# Antibody Fv variants against a SnoaL-like domain-containing protein

The target was a SnoaL-like domain-containing protein. Its site spanned several strands, nearby helix and loop residues, and the C-terminal tail.

Target sequence: MDPTRAAVEAHWRTSESGDSEAEHAIYSDDAILDYPQSGERFRGRTTIAAQRGGHPAERDFTVLRIVGSGNLWVSECIITYDGVPTYSVSVMEFAQEKVVHETQYFATTFGAPAWRIAIAEPMPGRRIEKA

Starting Fv: VH: QLQLQESGPGLVKPSETLTLTCTVSGGSISNSEDFSVWIRQPPGKGLEWIGHIYYYGLIYYNPSLKSRVTVSVDTSKNQFSLKLNSVAATDTALYYCARTDTAVPGGALAIWGQGTLVTVSS VL: QSALTQPASVSGSPGQSITISCTGTSSYLGPKKSVSWYQQHPGKAPELMIYKVSNRPSGVSDRFSGSKSGNTASLTISGLQAEDEADYYCSSFRASSGSVFGGGTKLTVL

Binder residues are marked HC (heavy chain) or LC (light chain), and numbering is sequential along each chain. All structures were predicted, and every binding outcome was computed from them rather than measured.

## Design 1

HC Ile59 to Leu replaced a CDR-H2 residue with no stable target contact. Against the running best, still the starting Fv, it likely tied on predicted binding. The leucine grazed target Gly125, while HC Tyr55 and HC Leu58 gained packing on target Ala131 and Arg126, respectively. These contacts apparently added little, and the replacement was dropped.

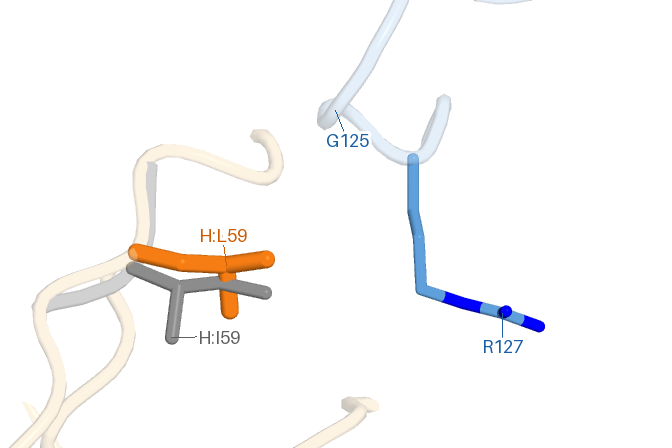
HC Ile59 to Leu, with the old side chain gray, the new one orange, and target Gly125 and Arg127 blue. Dashes in these pictures mark polar contacts in a single prediction; the description keeps to bonds found in a majority of the models.

## Design 2

HC Tyr56 to Arg (CDR-H2) came with LC Ser34 to Arg (CDR-L1). The tyrosine had packed against and hydrogen-bonded to target Thr109, and its backbone bonded to target Arg126. The serine's backbone had bonded to target Glu58. The pair left the predicted hold looser than the running best's. No reliable pose emerged, and neither replacement could be singled out.

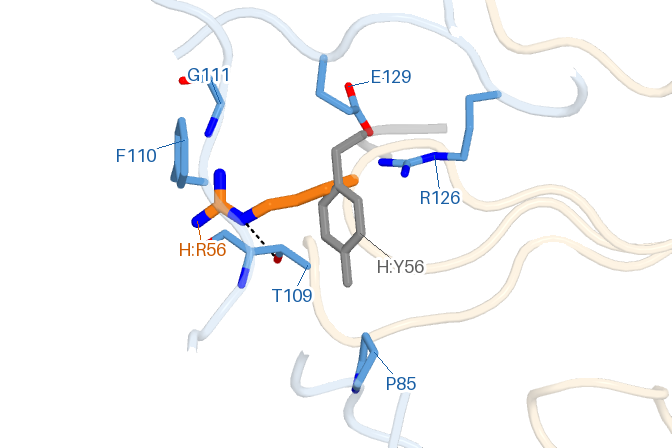
HC Tyr56 to Arg near target Pro85, Thr109 and Arg126.

## Design 3

HC Ser32 to Asn (CDR-H1) accompanied HC Tyr54 to Ala (CDR-H2). The serine had brushed target Thr109, while the tyrosine lay against target Pro85 and hydrogen-bonded to the target Gly83 backbone. With both replacements, predicted binding went down. The pose was uncertain, leaving loss of the ring a plausible but unproven cause.

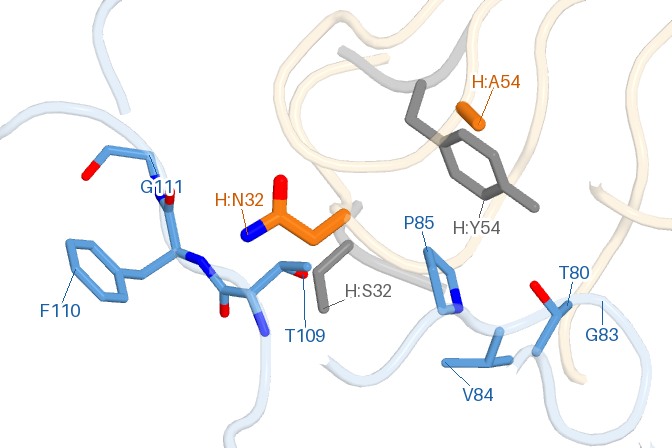
HC Tyr54 to Ala and HC Ser32 to Asn, overlaid on the earlier pose near target Gly83, Pro85 and Thr109.

## Design 4

LC Lys33 to Arg changed a CDR-L1 residue that had rested on target Glu58 and hydrogen-bonded to the target Glu16 backbone. Binding was expected to be stronger than the running best's. Arginine kept both contacts and added salt bridges to target Glu58 and Asp60, probably because its broad guanidinium group could reach both carboxylates. This became the running best.

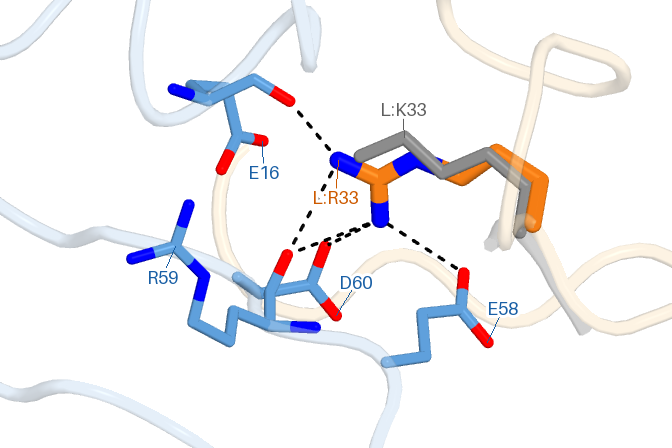
LC Lys33 to Arg with target Glu16, Glu58 and Asp60.

## Design 5

LC Arg33 to Ser replaced the side chain bridging target Glu58 and Asp60. The variant was predicted to lose a great deal of affinity. It could not be placed reliably, but a short, neutral serine presumably could not stand in for those salt bridges.

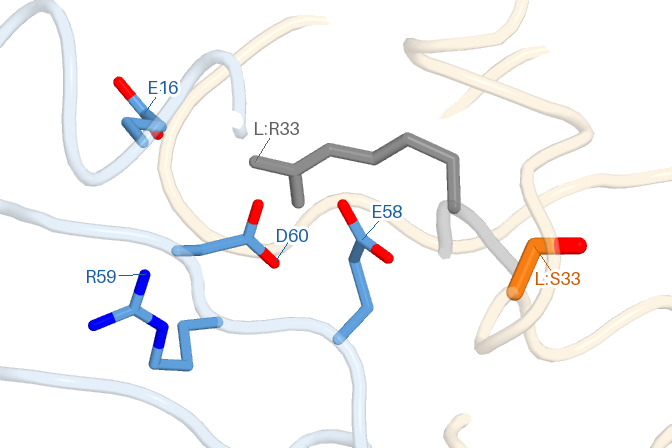
LC Arg33 to Ser with target Glu16, Glu58 and Asp60.

## Design 6

LC Ala95 to Arg and LC Ser96 to Phe altered CDR-L3. The alanine had met target Asp60 through packing and a backbone hydrogen bond. The serine, bonded to target Asp60 and Phe61 at the start, had no persistent contact in the running best. Predicted affinity was sharply reduced. No dependable pose resulted, though two bulky side chains may have crowded the target strands.

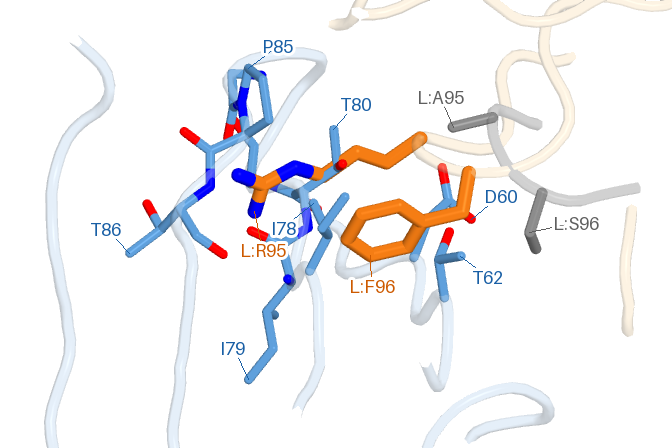
LC Ala95 to Arg and LC Ser96 to Phe, overlaid on the earlier pose near target Asp60, Thr62 and Thr80.

## Design 7

HC Tyr56 to Phe and LC Ser34 to Arg changed residues that had bonded to target Thr109 and Arg126, and to target Glu58, respectively. Against the running best, the pair likely lost on modelled binding. Phenylalanine packed against target Pro85 and Thr109 without the hydrogen bonds, and HC Leu58 lost its packing on target Pro85. Arginine bonded to the target Pro56 backbone, lay against target Glu58 and formed a salt bridge with target Asp82, apparently too little compensation.

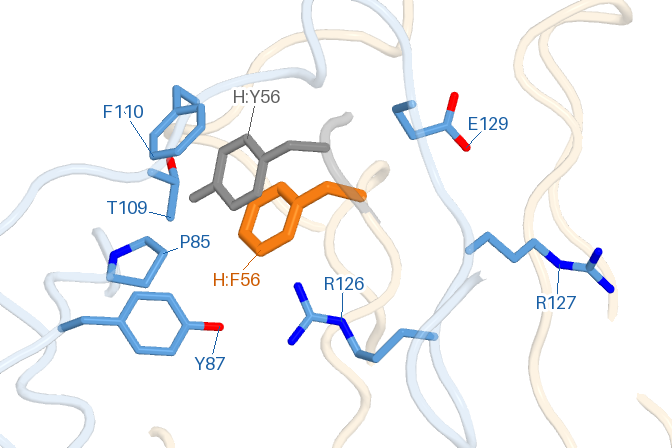
HC Tyr56 to Phe with target Pro85, Thr109 and Arg126.

## Design 8

HC Phe35 to Tyr (CDR-H1) came with HC Tyr60 to Phe (CDR-H2). The former residue had skimmed target Gly83, and the latter had hydrogen-bonded to target Thr62. The replacements left the computed hold looser. HC Tyr35 gained nothing, and HC Phe60 only grazed the threonine. The missing hydroxyl was a likely cause, although it was not tested alone.

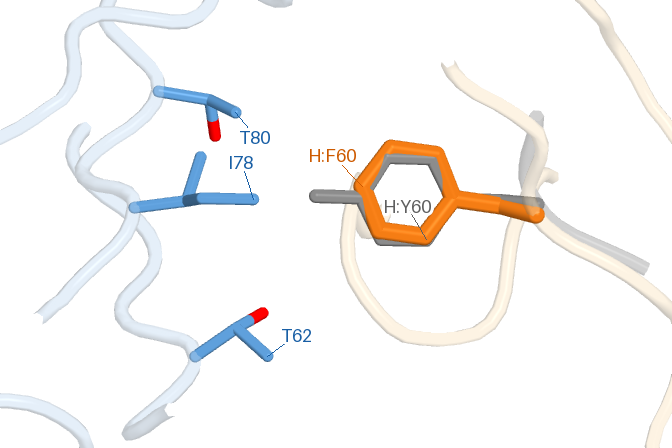
HC Tyr60 to Phe with target Thr62, Ile78 and Thr80.

## Design 9

HC Tyr56 to Trp enlarged the ring that had packed against and bonded to target Thr109. Predicted binding went down. Tryptophan covered target Pro85, Thr109 and Arg126 and kept the backbone bond, but the bond to the threonine disappeared, as did that of LC Arg33 to target Glu16. Extra surface seemed a poor trade for the tyrosine's fit.

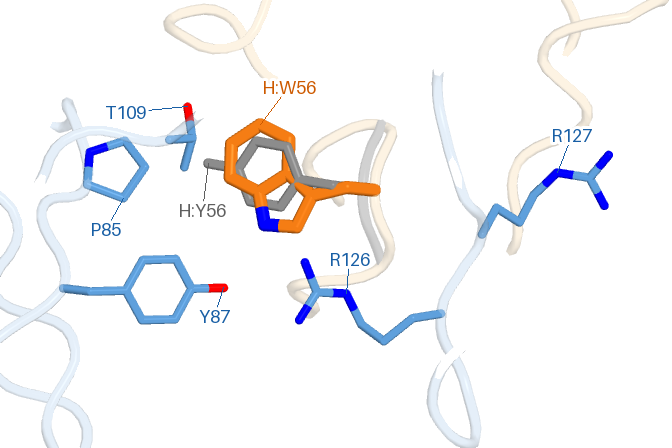
HC Tyr56 to Trp near target Pro85, Thr109 and Arg126, with the old binder overlaid on the new pose.

## Design 10

LC Ser96 to Arg replaced a residue lacking steady contact in the running best. Binding was expected to be stronger. Arginine formed a salt bridge with target Glu16 and hydrogen-bonded to the target Phe61 backbone, while LC Lys32 gained packing on target Glu58. Length and positive charge probably suited this acidic patch. The design, with LC Arg33 and LC Arg96, became the running best.

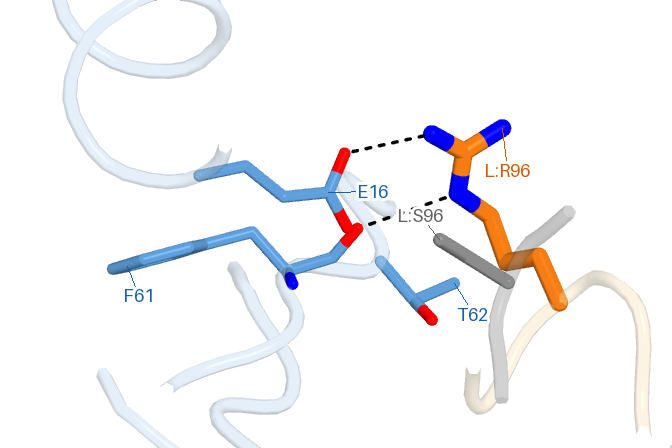
LC Ser96 to Arg with target Glu16, Phe61 and Thr62.

## Design 11

HC Tyr56 to Val was paired with HC Gly107 to Arg (CDR-H3). In the running best, the tyrosine packed against target Thr109 and made only its backbone bond to target Arg126, while the glycine brushed target Asp82. The variant was predicted to lose affinity heavily. Valine kept both contacts, and arginine lay against target Glu58, Asp82 and Gly83, forming a salt bridge with the glutamate. However, LC Lys32 lost target His55 and Glu58, and LC Phe93 lost target Gly83. The arginine may have displaced the light chain, though the missing ring could also have mattered.

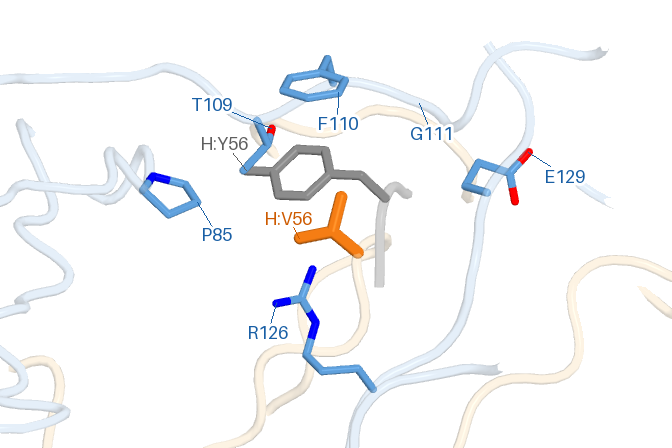
HC Tyr56 to Val with target Pro85, Thr109 and Arg126.

## Design 12

HC Tyr55 to Phe (CDR-H2) accompanied LC Arg94 to Gly (CDR-L3). The tyrosine had lightly touched target Phe110, Gly111 and Glu129, and the arginine had formed salt bridges with target Glu16 and Asp60. Computed affinity was greatly reduced. Phenylalanine rested on target Glu129, while glycine merely grazed target Asp60, suggesting that the lost salt bridges were costly.

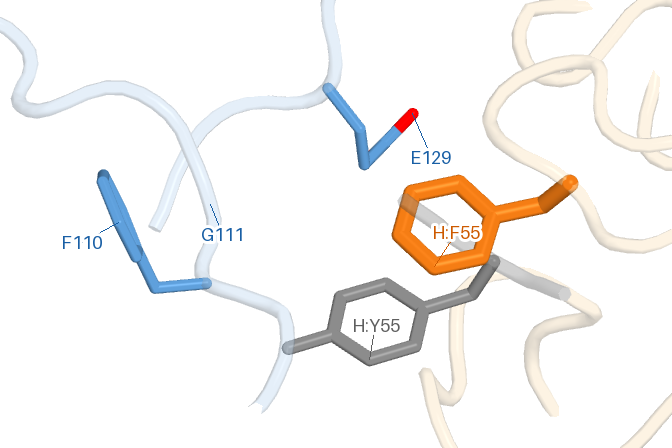
HC Tyr55 to Phe with target Phe110, Gly111 and Glu129.

## Design 13

HC Tyr54 to Ile replaced the residue that lay on target Pro85 and bonded to the target Gly83 backbone. Against the running best, it likely lost on predicted binding by a wide margin. No trustworthy pose emerged. A branched aliphatic side chain presumably could replace neither the flat ring nor its hydroxyl.

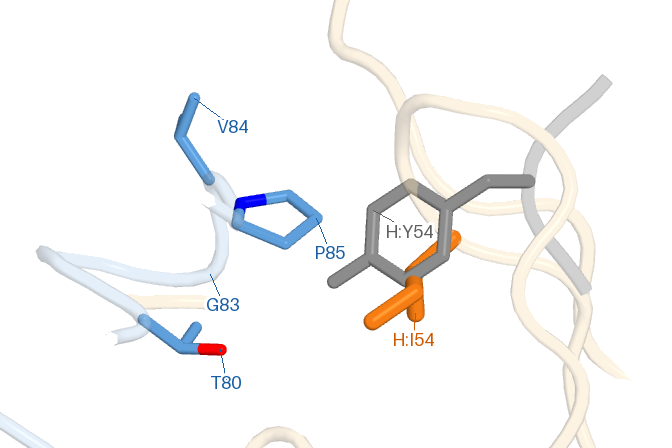
HC Tyr54 to Ile, overlaid on the earlier pose near target Gly83, Val84 and Pro85.

## Design 14

HC Gly106 to Glu changed a CDR-H3 residue in faint contact with target Asp82. It left the predicted hold far looser. The pose was unresolved, but repulsion between the two carboxylates was a reasonable explanation.

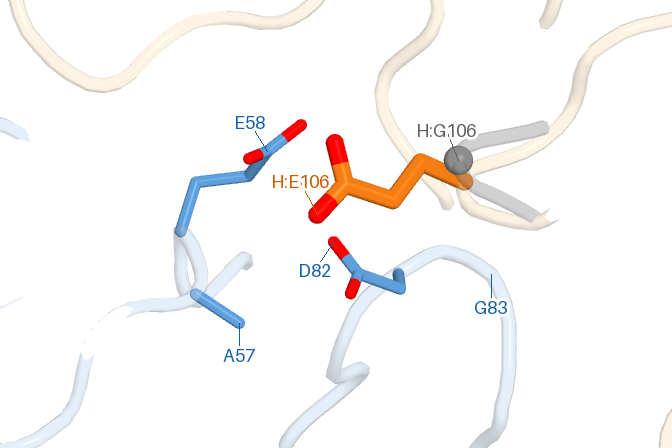
HC Gly106 to Glu, overlaid on the earlier pose near target Glu58 and Asp82.

## Design 15

HC Gly106 to Tyr came with LC Arg96 to Lys. The glycine had bordered target Asp82, and the arginine had engaged target Glu16 and Phe61. Predicted binding stayed about the same, so neither was kept. Lysine preserved both of the arginine's interactions. Tyrosine packed against target Asp82, perhaps offsetting the loss of the LC Lys52 salt bridge to that residue and of LC Lys32 packing on target Glu58. This tolerance of bulk suggested that charge was the problem in design 14.

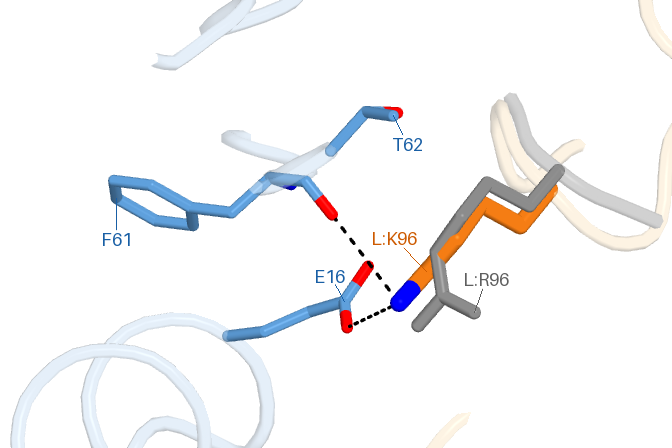
LC Arg96 to Lys with target Glu16, Phe61 and Thr62.

## Design 16

HC Tyr55 to Phe, now alone, removed the hydroxyl from a ring that skimmed target Phe110, Gly111 and Glu129. Binding was expected to be on par with that of the running best, which stayed in place. Phenylalanine again rested on target Glu129. The hydroxyl appeared dispensable, pointing to LC Arg94 to Gly as the source of the loss in design 12.

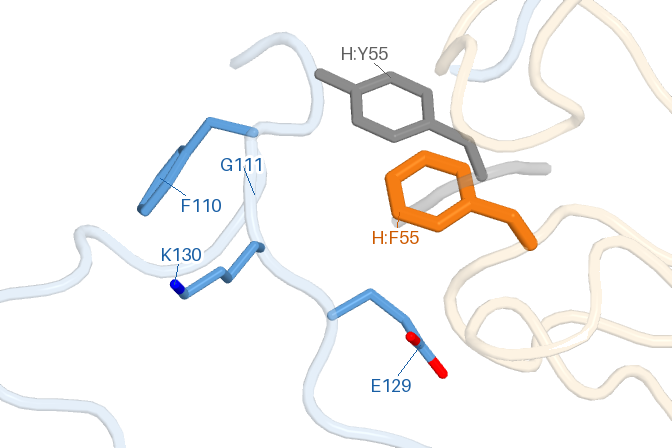
HC Tyr55 to Phe with target Phe110, Glu129 and Lys130.

## Design 17

HC Tyr55 to Arg and HC Gly107 to Ala changed two lightly engaged residues, the first beside target Phe110, Gly111 and Glu129, the second beside target Asp82. The variant was predicted to gain affinity and became the running best. Arginine hydrogen-bonded to the target Lys130 backbone, and alanine brushed target Asp82 and Gly83. HC Tyr56 gained packing on target Phe110 and Gly111, as did LC Arg94 on target Asp60. HC Val73, LC Lys32 and LC Ala95 lost contacts with target Arg127, Glu58 and Thr80, respectively. The new bond and shifted packing may have helped, but neither replacement could take sole credit.

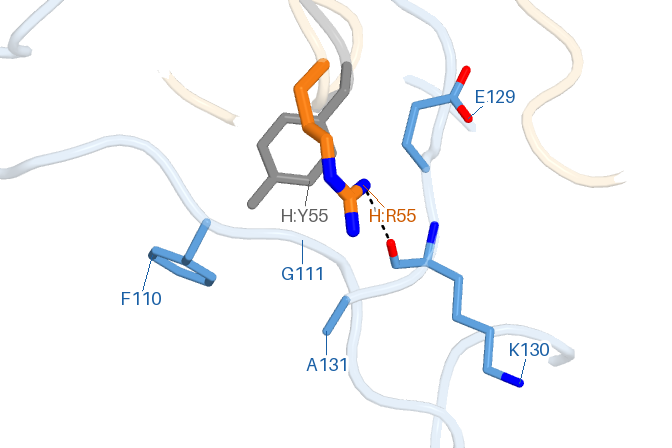
HC Tyr55 to Arg with target Phe110, Glu129 and Lys130.

## Overall best and what the predictions favored

Design 17 was the overall best, carrying LC Lys33 to Arg, LC Ser96 to Arg, HC Tyr55 to Arg and HC Gly107 to Ala. Its predicted binding ranked far above the start, with moderate confidence in the modelled interface.

Final Fv: VH: QLQLQESGPGLVKPSETLTLTCTVSGGSISNSEDFSVWIRQPPGKGLEWIGHIYRYGLIYYNPSLKSRVTVSVDTSKNQFSLKLNSVAATDTALYYCARTDTAVPGAALAIWGQGTLVTVSS VL: QSALTQPASVSGSPGQSITISCTGTSSYLGPKRSVSWYQQHPGKAPELMIYKVSNRPSGVSDRFSGSKSGNTASLTISGLQAEDEADYYCSSFRARSGSVFGGGTKLTVL

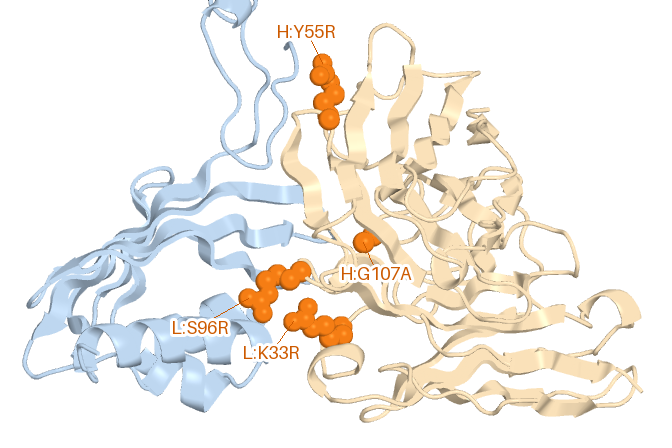
The final complex, with the target pale blue, the binder pale orange, and side chains differing from the start as orange spheres.

The predictions favored long, positive side chains facing target Glu16, Glu58 and Asp60: arginine at LC 33 and LC 94, and arginine or probably lysine at LC 96. They favored tyrosine at HC 54 against target Gly83 and Pro85, at HC 56 against target Thr109 and, less certainly, at HC 60 beside target Thr62. HC Arg55 and HC Ala107 were favored as a pair.

They argued against shortening LC Arg33 or LC Arg94 to small neutral residues, removing the HC Tyr54 ring, enlarging HC Tyr56, or placing an acid at HC 106 beside target Asp82. Arginine at LC 34, LC 95 or HC 107 appeared only in losing pairs, so added positive charge seemed useful only where it fitted the existing interface.